The starting design is a 75-residue helical minibinder that lies across the β-sheet of MliC, the membrane-bound lysozyme inhibitor of c-type lysozyme.

Target: MKVPAVLCAVMAGPAMAEVVSCDLSGTLVRFEIERSQFAPPMNPNEPTQRRVTTVQMGDAQFPAEPIMMDNIRGFWAEGAGGSDIMMVMQGDGSAVYADTSTGARLTGTCEVSQ

Starting binder: SDADELRRIMREGKERERDDPELVRIFDFLLTEKSVEKLAKDGPVMIRLFRKIAADPKGFAPHLEAFMEAVEKSQ

Residues belong to the binder unless marked as the target's. On helix 3, L39 rests on target M69. On helix 4, R48 and K52 lie against target W76 and form salt bridges with target E65 and D84, respectively. Helix 5 covers target M86, V88 and V96.

All structures and binding outcomes here are computational estimates, and none has been measured. Each variant is built on and compared with the reference, the best design so far.

Problem 1. L39 touches target M69. What does L39Y do?

Solution. Computed binding goes down sharply. Y39 still meets target M69, but the binder shifts and helix 5 loses contacts, suggesting that the ring is too bulky here.

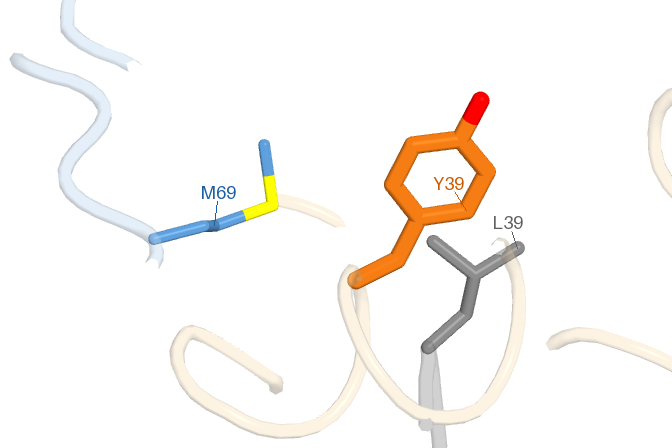
L39Y beside target M69, with the old side chain gray, the new one orange and the target's residues blue. The close-ups each come from a single predicted structure, whose polar contacts are dashed; the text counts only contacts that most of the models share.

Problem 2. Loop residue D56 only grazes target T100. How does D56L fare?

Solution. It brings a large predicted loss. L56 settles against target T100, and R48 gains a salt bridge to target E46, so the contacts do not explain the result.

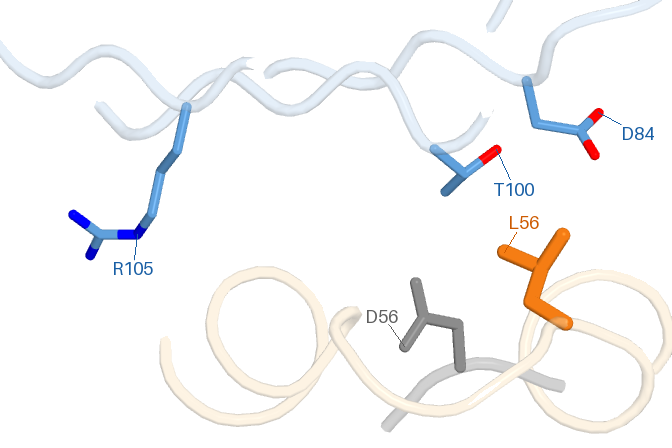
D56L with target D84, T100 and R105.

Problem 3. E17 has no lasting target contact, and P62 in helix 5 touches target V96. What follows from E17A+P62G?

Solution. This variant is expected to be a stronger binder and becomes the reference. A17 makes no lasting contact, and G62 only brushes target A98 and R105. K41 now pairs with target D70 and D42 bonds to the backbone of target M68, while some other polar contacts disappear. Removing proline may let the helix settle, but neither substitution is tested alone.

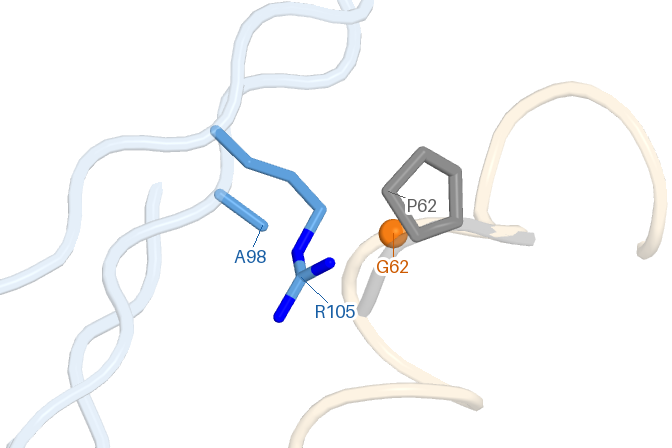
P62G near target A98 and R105, with the old binder laid onto the new pose.

Problem 4. D42 and H63 hydrogen-bond to the target backbone at M68 and D84, respectively. What happens with D42Q+H63F?

Solution. Computed binding stays about level, and the reference stands. Q42 keeps its backbone bond. In a shifted pose, F63 spreads over the sheet around target M86, V88 and V96, perhaps making up for the lost histidine bond with nonpolar contact.

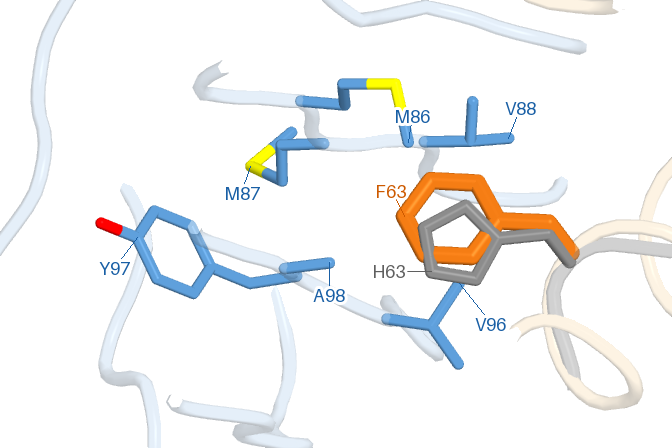
H63F with target M86, V88, V96 and A98, the old binder overlaid on the new pose.

Problem 5. L49 lies against target W76, and S74 against target I72. What is the effect of L49F+S74L?

Solution. The modelled interaction gets much weaker. L74 keeps its neighbor and F49 additionally reaches target E65 and I67, but K52 leaves target W76. The new ring may crowd this area, though either substitution could be responsible.

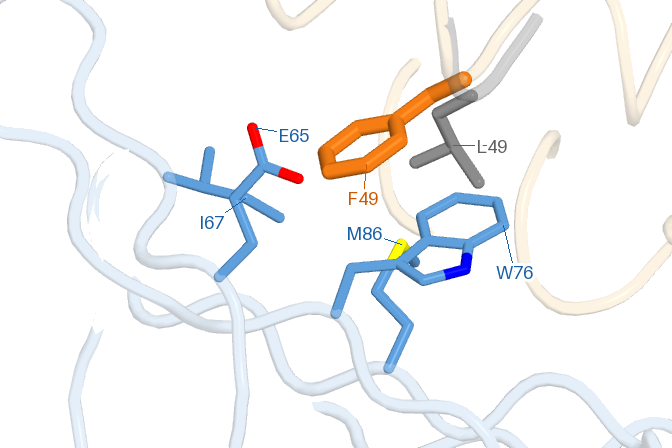
L49F among target E65, I67, W76 and M86.

Problem 6. Besides its backbone bond, H63 touches target M86, A98 and D99, while A66 touches target V96. How does H63L+A66R compare?

Solution. It is far inferior by the score. L63 meets target M86, V88 and V96, and R66 reaches target Q90. The binder shifts, breaking the K41 salt bridge and D42 backbone bond, possibly because arginine needs too much room.

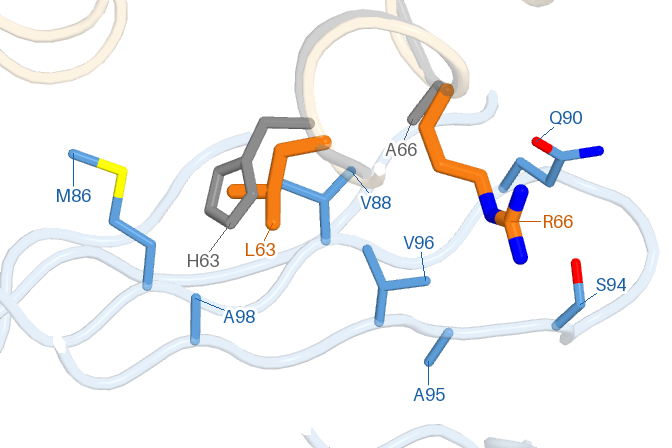
H63L+A66R with target M86, V88, Q90 and V96, the old binder overlaid on the new pose.

Problem 7. F60 rests on target D84 and T100, and K73 on target Q90. What does F60Y+K73S do?

Solution. There is no clear predicted change, and neither substitution is kept. Y60 adds contact with target W76 and a hydrogen bond to target D84, while S73 still touches target Q90. Salt bridges lost at K41 and K52 may offset the additions.

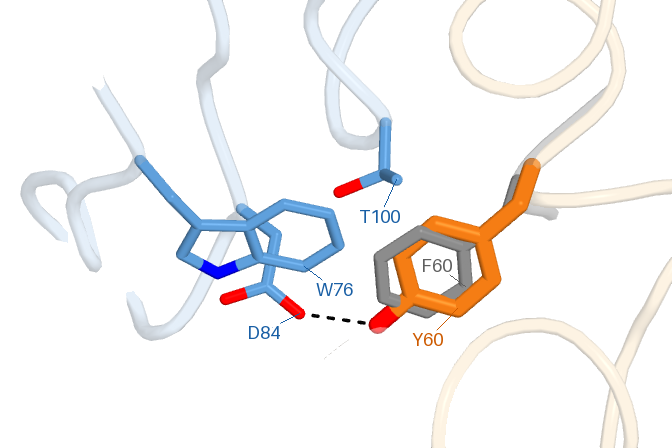
F60Y with target W76, D84 and T100.

Problem 8. What about F60Y alone, at the same site over target D84 and T100?

Solution. The modelled interaction is essentially unchanged, so F60 stays. Tyrosine again reaches target W76 and bonds to target D84. Its hydroxyl may gain only what it gives up in leaving water.

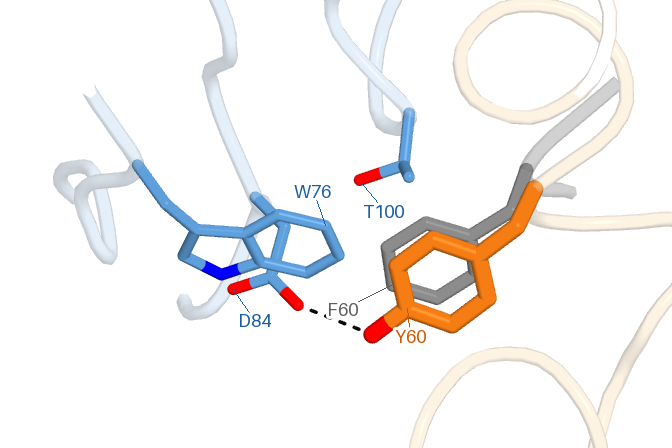
F60Y alone, beside target W76, D84 and T100.

Problem 9. M46 on helix 4 spans target I67 and M69, and F60 meets target D84 and T100. How does M46V+F60H fare?

Solution. It is expected to be a much weaker binder. H60 bonds to target D84, but V46 no longer reaches target I67, and the backbone bonds of D42 and H63 vanish. Shorter reach at 46, a more polar ring at 60, or both may be responsible.

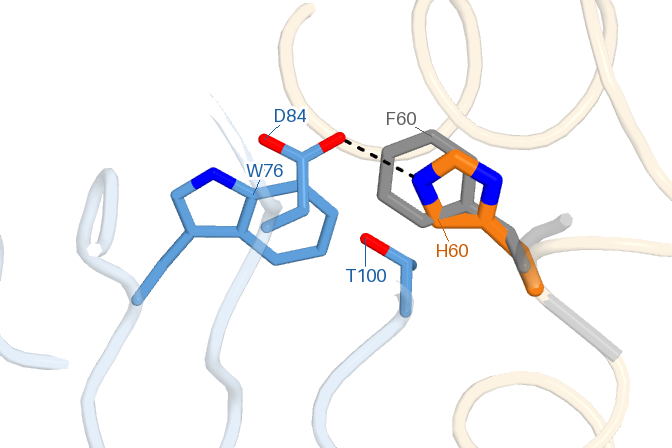
F60H with target W76, D84 and T100.

Problem 10. G59 in helix 5 skims target T100. What follows from G59L?

Solution. Computed binding holds steady, and glycine is retained. L59 leans on target T100, but this contact is probably too peripheral to matter.

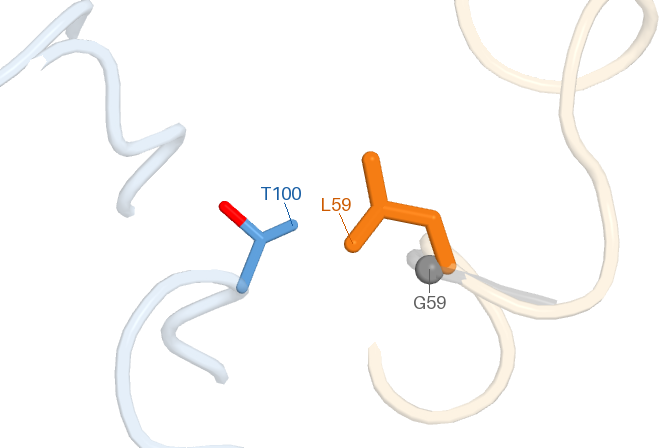
G59L beside target T100.

Problem 11. The F60 ring lies on target D84 and T100. What does F60R do?

Solution. The result is a predicted loss. R60 forms a salt bridge with target D84 but gives up target T100. Since tyrosine is tolerated, ring packing seems more useful here than a charge pair.

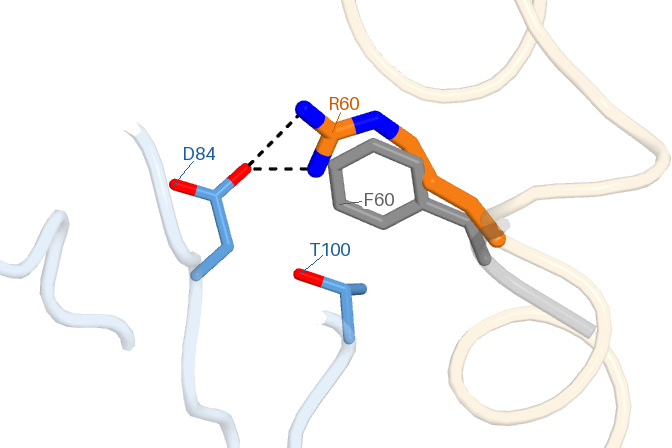
F60R with target D84 and T100.

Problem 12. K52 touches target W76 and pairs with target E78 and D84, while E69 pairs with target R105. What happens with K52F+E69Q?

Solution. Computed binding goes down steeply. The binder adopts a different pose, with F52 on target M86, A98 and T100, and Q69 without a lasting partner. The removed salt bridges probably help set the orientation, though their roles cannot be separated.

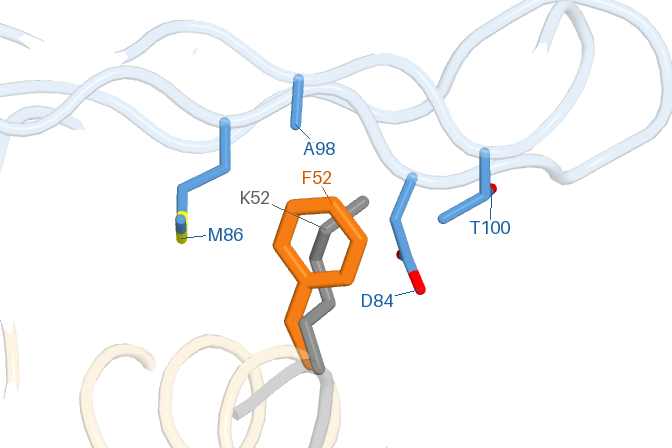
K52F with target D84, M86, A98 and T100, the old binder overlaid on the new pose.

Problem 13. G62 lightly contacts target A98 and R105. How does G62D compare?

Solution. The predicted loss is large. D62 pairs with target R105, but binder E65 loses that same partner and H63 loses its backbone bond. The new bridge appears to displace more useful interactions.

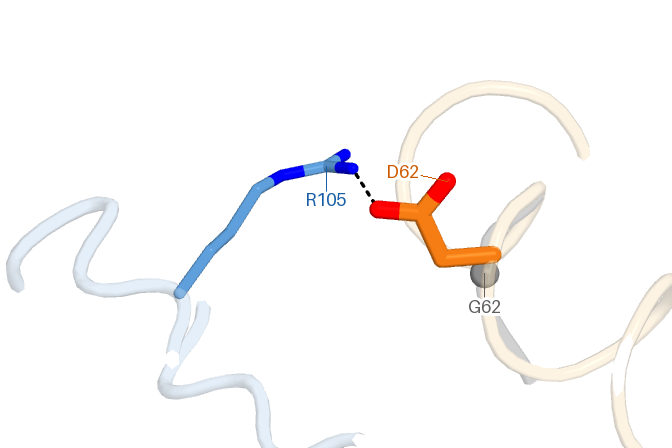
G62D near target R105, the old binder overlaid on the new pose.

Problem 14. L39 meets target M69, while R48 touches target R50 and W76 and pairs with target E65. What is the effect of L39I+R48H?

Solution. The modelled interaction gets weaker. I39 keeps its contact, whereas H48 touches only target P47. Losing arginine's reach and charge is a plausible cause, although I39 may contribute.

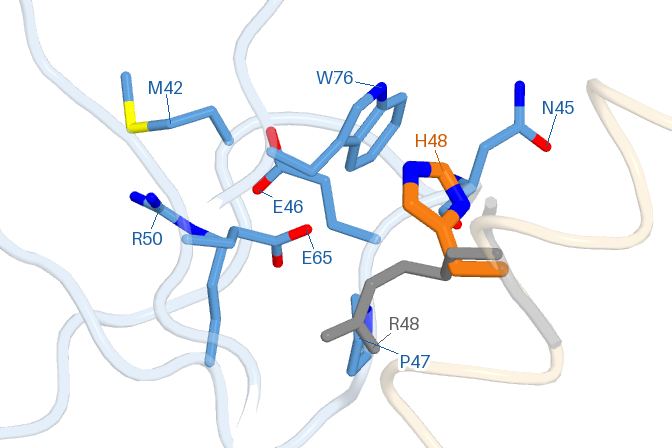
R48H with target P47, R50, E65 and W76.

Problem 15. A66 sits on target V96. What does A66L do?

Solution. The variant is inferior by the score, even though L66 also reaches target M86 and V88. Together with the variant carrying A66R, this suggests that a small side chain fits best.

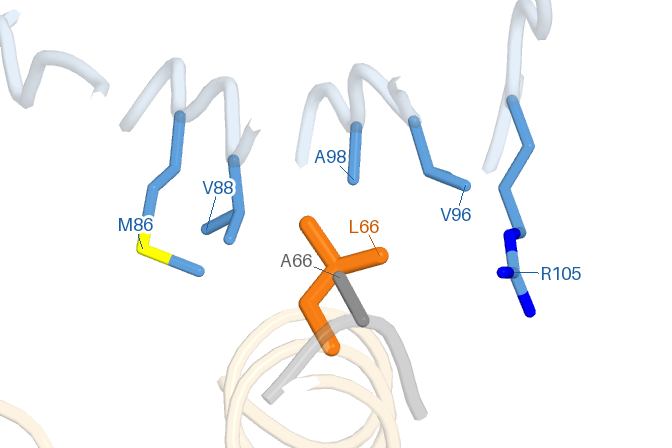
A66L over target M86, V88 and V96.

Problem 16. L39 rests against target M69. How does L39R fare?

Solution. A much weaker binder is expected. R39 keeps that contact and pairs with target D70, but the pose shifts, K41 loses target D70 and D42 loses its backbone bond. As with tyrosine, a larger side chain seems to unseat the binder.

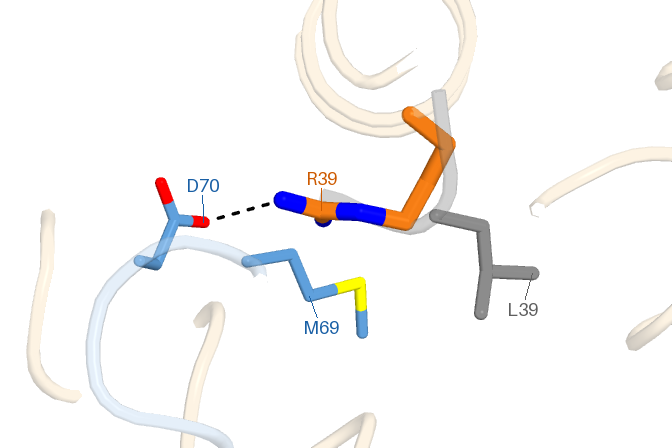
L39R with target M69 and D70.

Problem 17. F67 on helix 5 contacts target M69, M86 and V88. What follows from F67L?

Solution. Computed binding goes up, and this variant becomes the reference. L67 touches only target M86, but V45 reaches target W76, and H63 gains contact with target I85 and a further hydrogen bond to target D84. The smaller side chain may let the helices seat better.

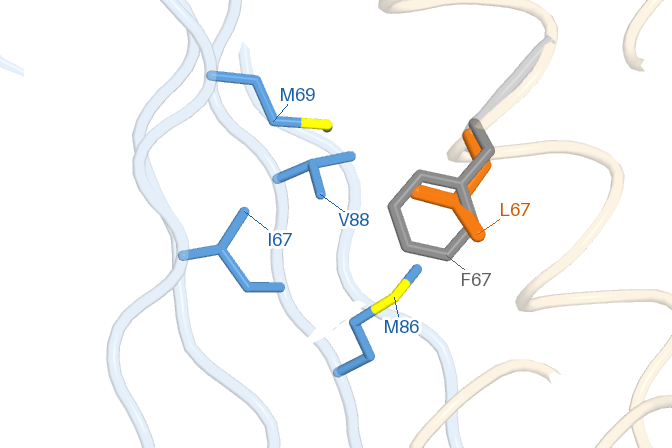
F67L among target I67, M69, M86 and V88.

Problem 18. V45 on helix 4 now touches target E65 and W76. What does V45R do?

Solution. It brings a predicted loss. R45 pairs with target E65 and bonds to the backbone of target Q49, but leaves target W76 and approaches the positive target R51. Repulsion and the loss of D42's backbone bond may outweigh the new bonds.

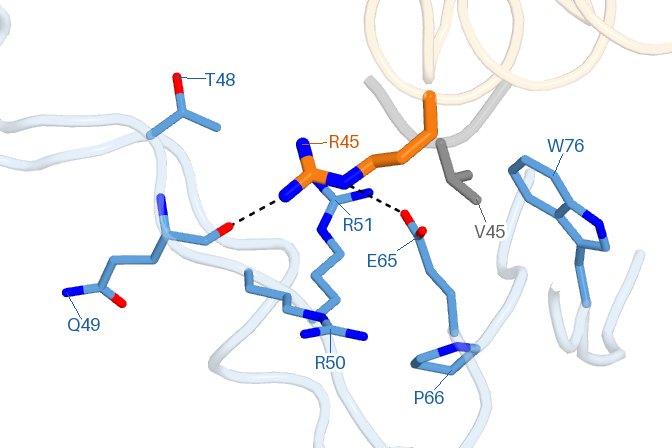
V45R with target Q49, R51, E65 and W76.

Problem 19. V45 lies against target E65 and W76, and V71 just grazes target I72. How does V45H+V71L compare?

Solution. The modelled interaction gets weaker. L71 remains marginal, while H45 turns to target R50 and R51, bonding to the latter's backbone. H63 loses its bonds to target D84. Leaving target W76 may again be costly, though V45H is not tested alone.

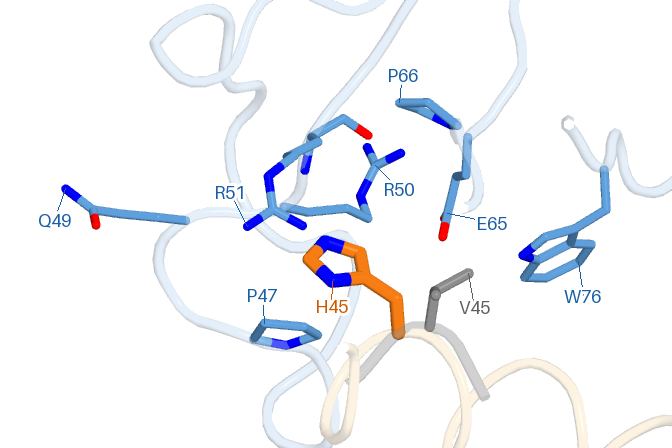
V45H with target R50, R51, E65 and W76.

The best design overall carries E17A+P62G+F67L. Its interface is confidently predicted, and it is expected to be a much stronger binder than the start.

Final binder: SDADELRRIMREGKERARDDPELVRIFDFLLTEKSVEKLAKDGPVMIRLFRKIAADPKGFAGHLEALMEAVEKSQ

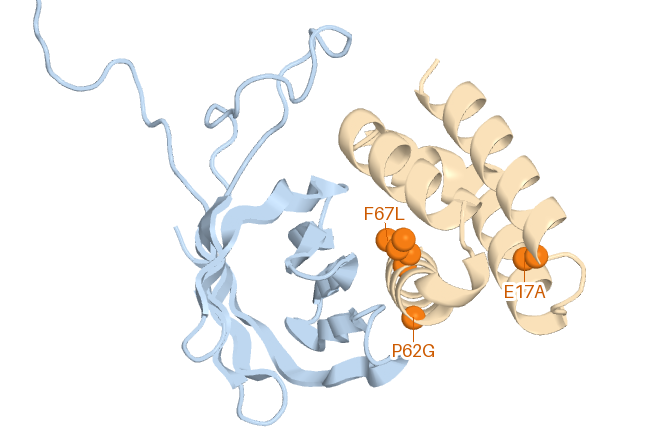
The final complex, with the target pale blue, the binder pale orange and the side chains changed by E17A+P62G+F67L as orange spheres.

The predictions favor a binder that covers MliC's nonpolar sheet with modest side chains: L39 and M46 on target M69, V45 and L49 on target W76, A66 on target V96 and L67 on target M86. Position 60 suits phenylalanine or tyrosine, and glycine is the favored residue tried at 62.

Around this patch, they favor long charged side chains: K38 and K41 for target D70, R48 for target E65, K52 for target E78 and D84, and E69 for target R105. D42 and H63 hydrogen-bond to the target backbone, although glutamine and phenylalanine together are tolerated there.

They disfavor extra bulk at 39 and 66, leucine at 56, large polar residues at 45, and new salt bridges that displace existing contacts.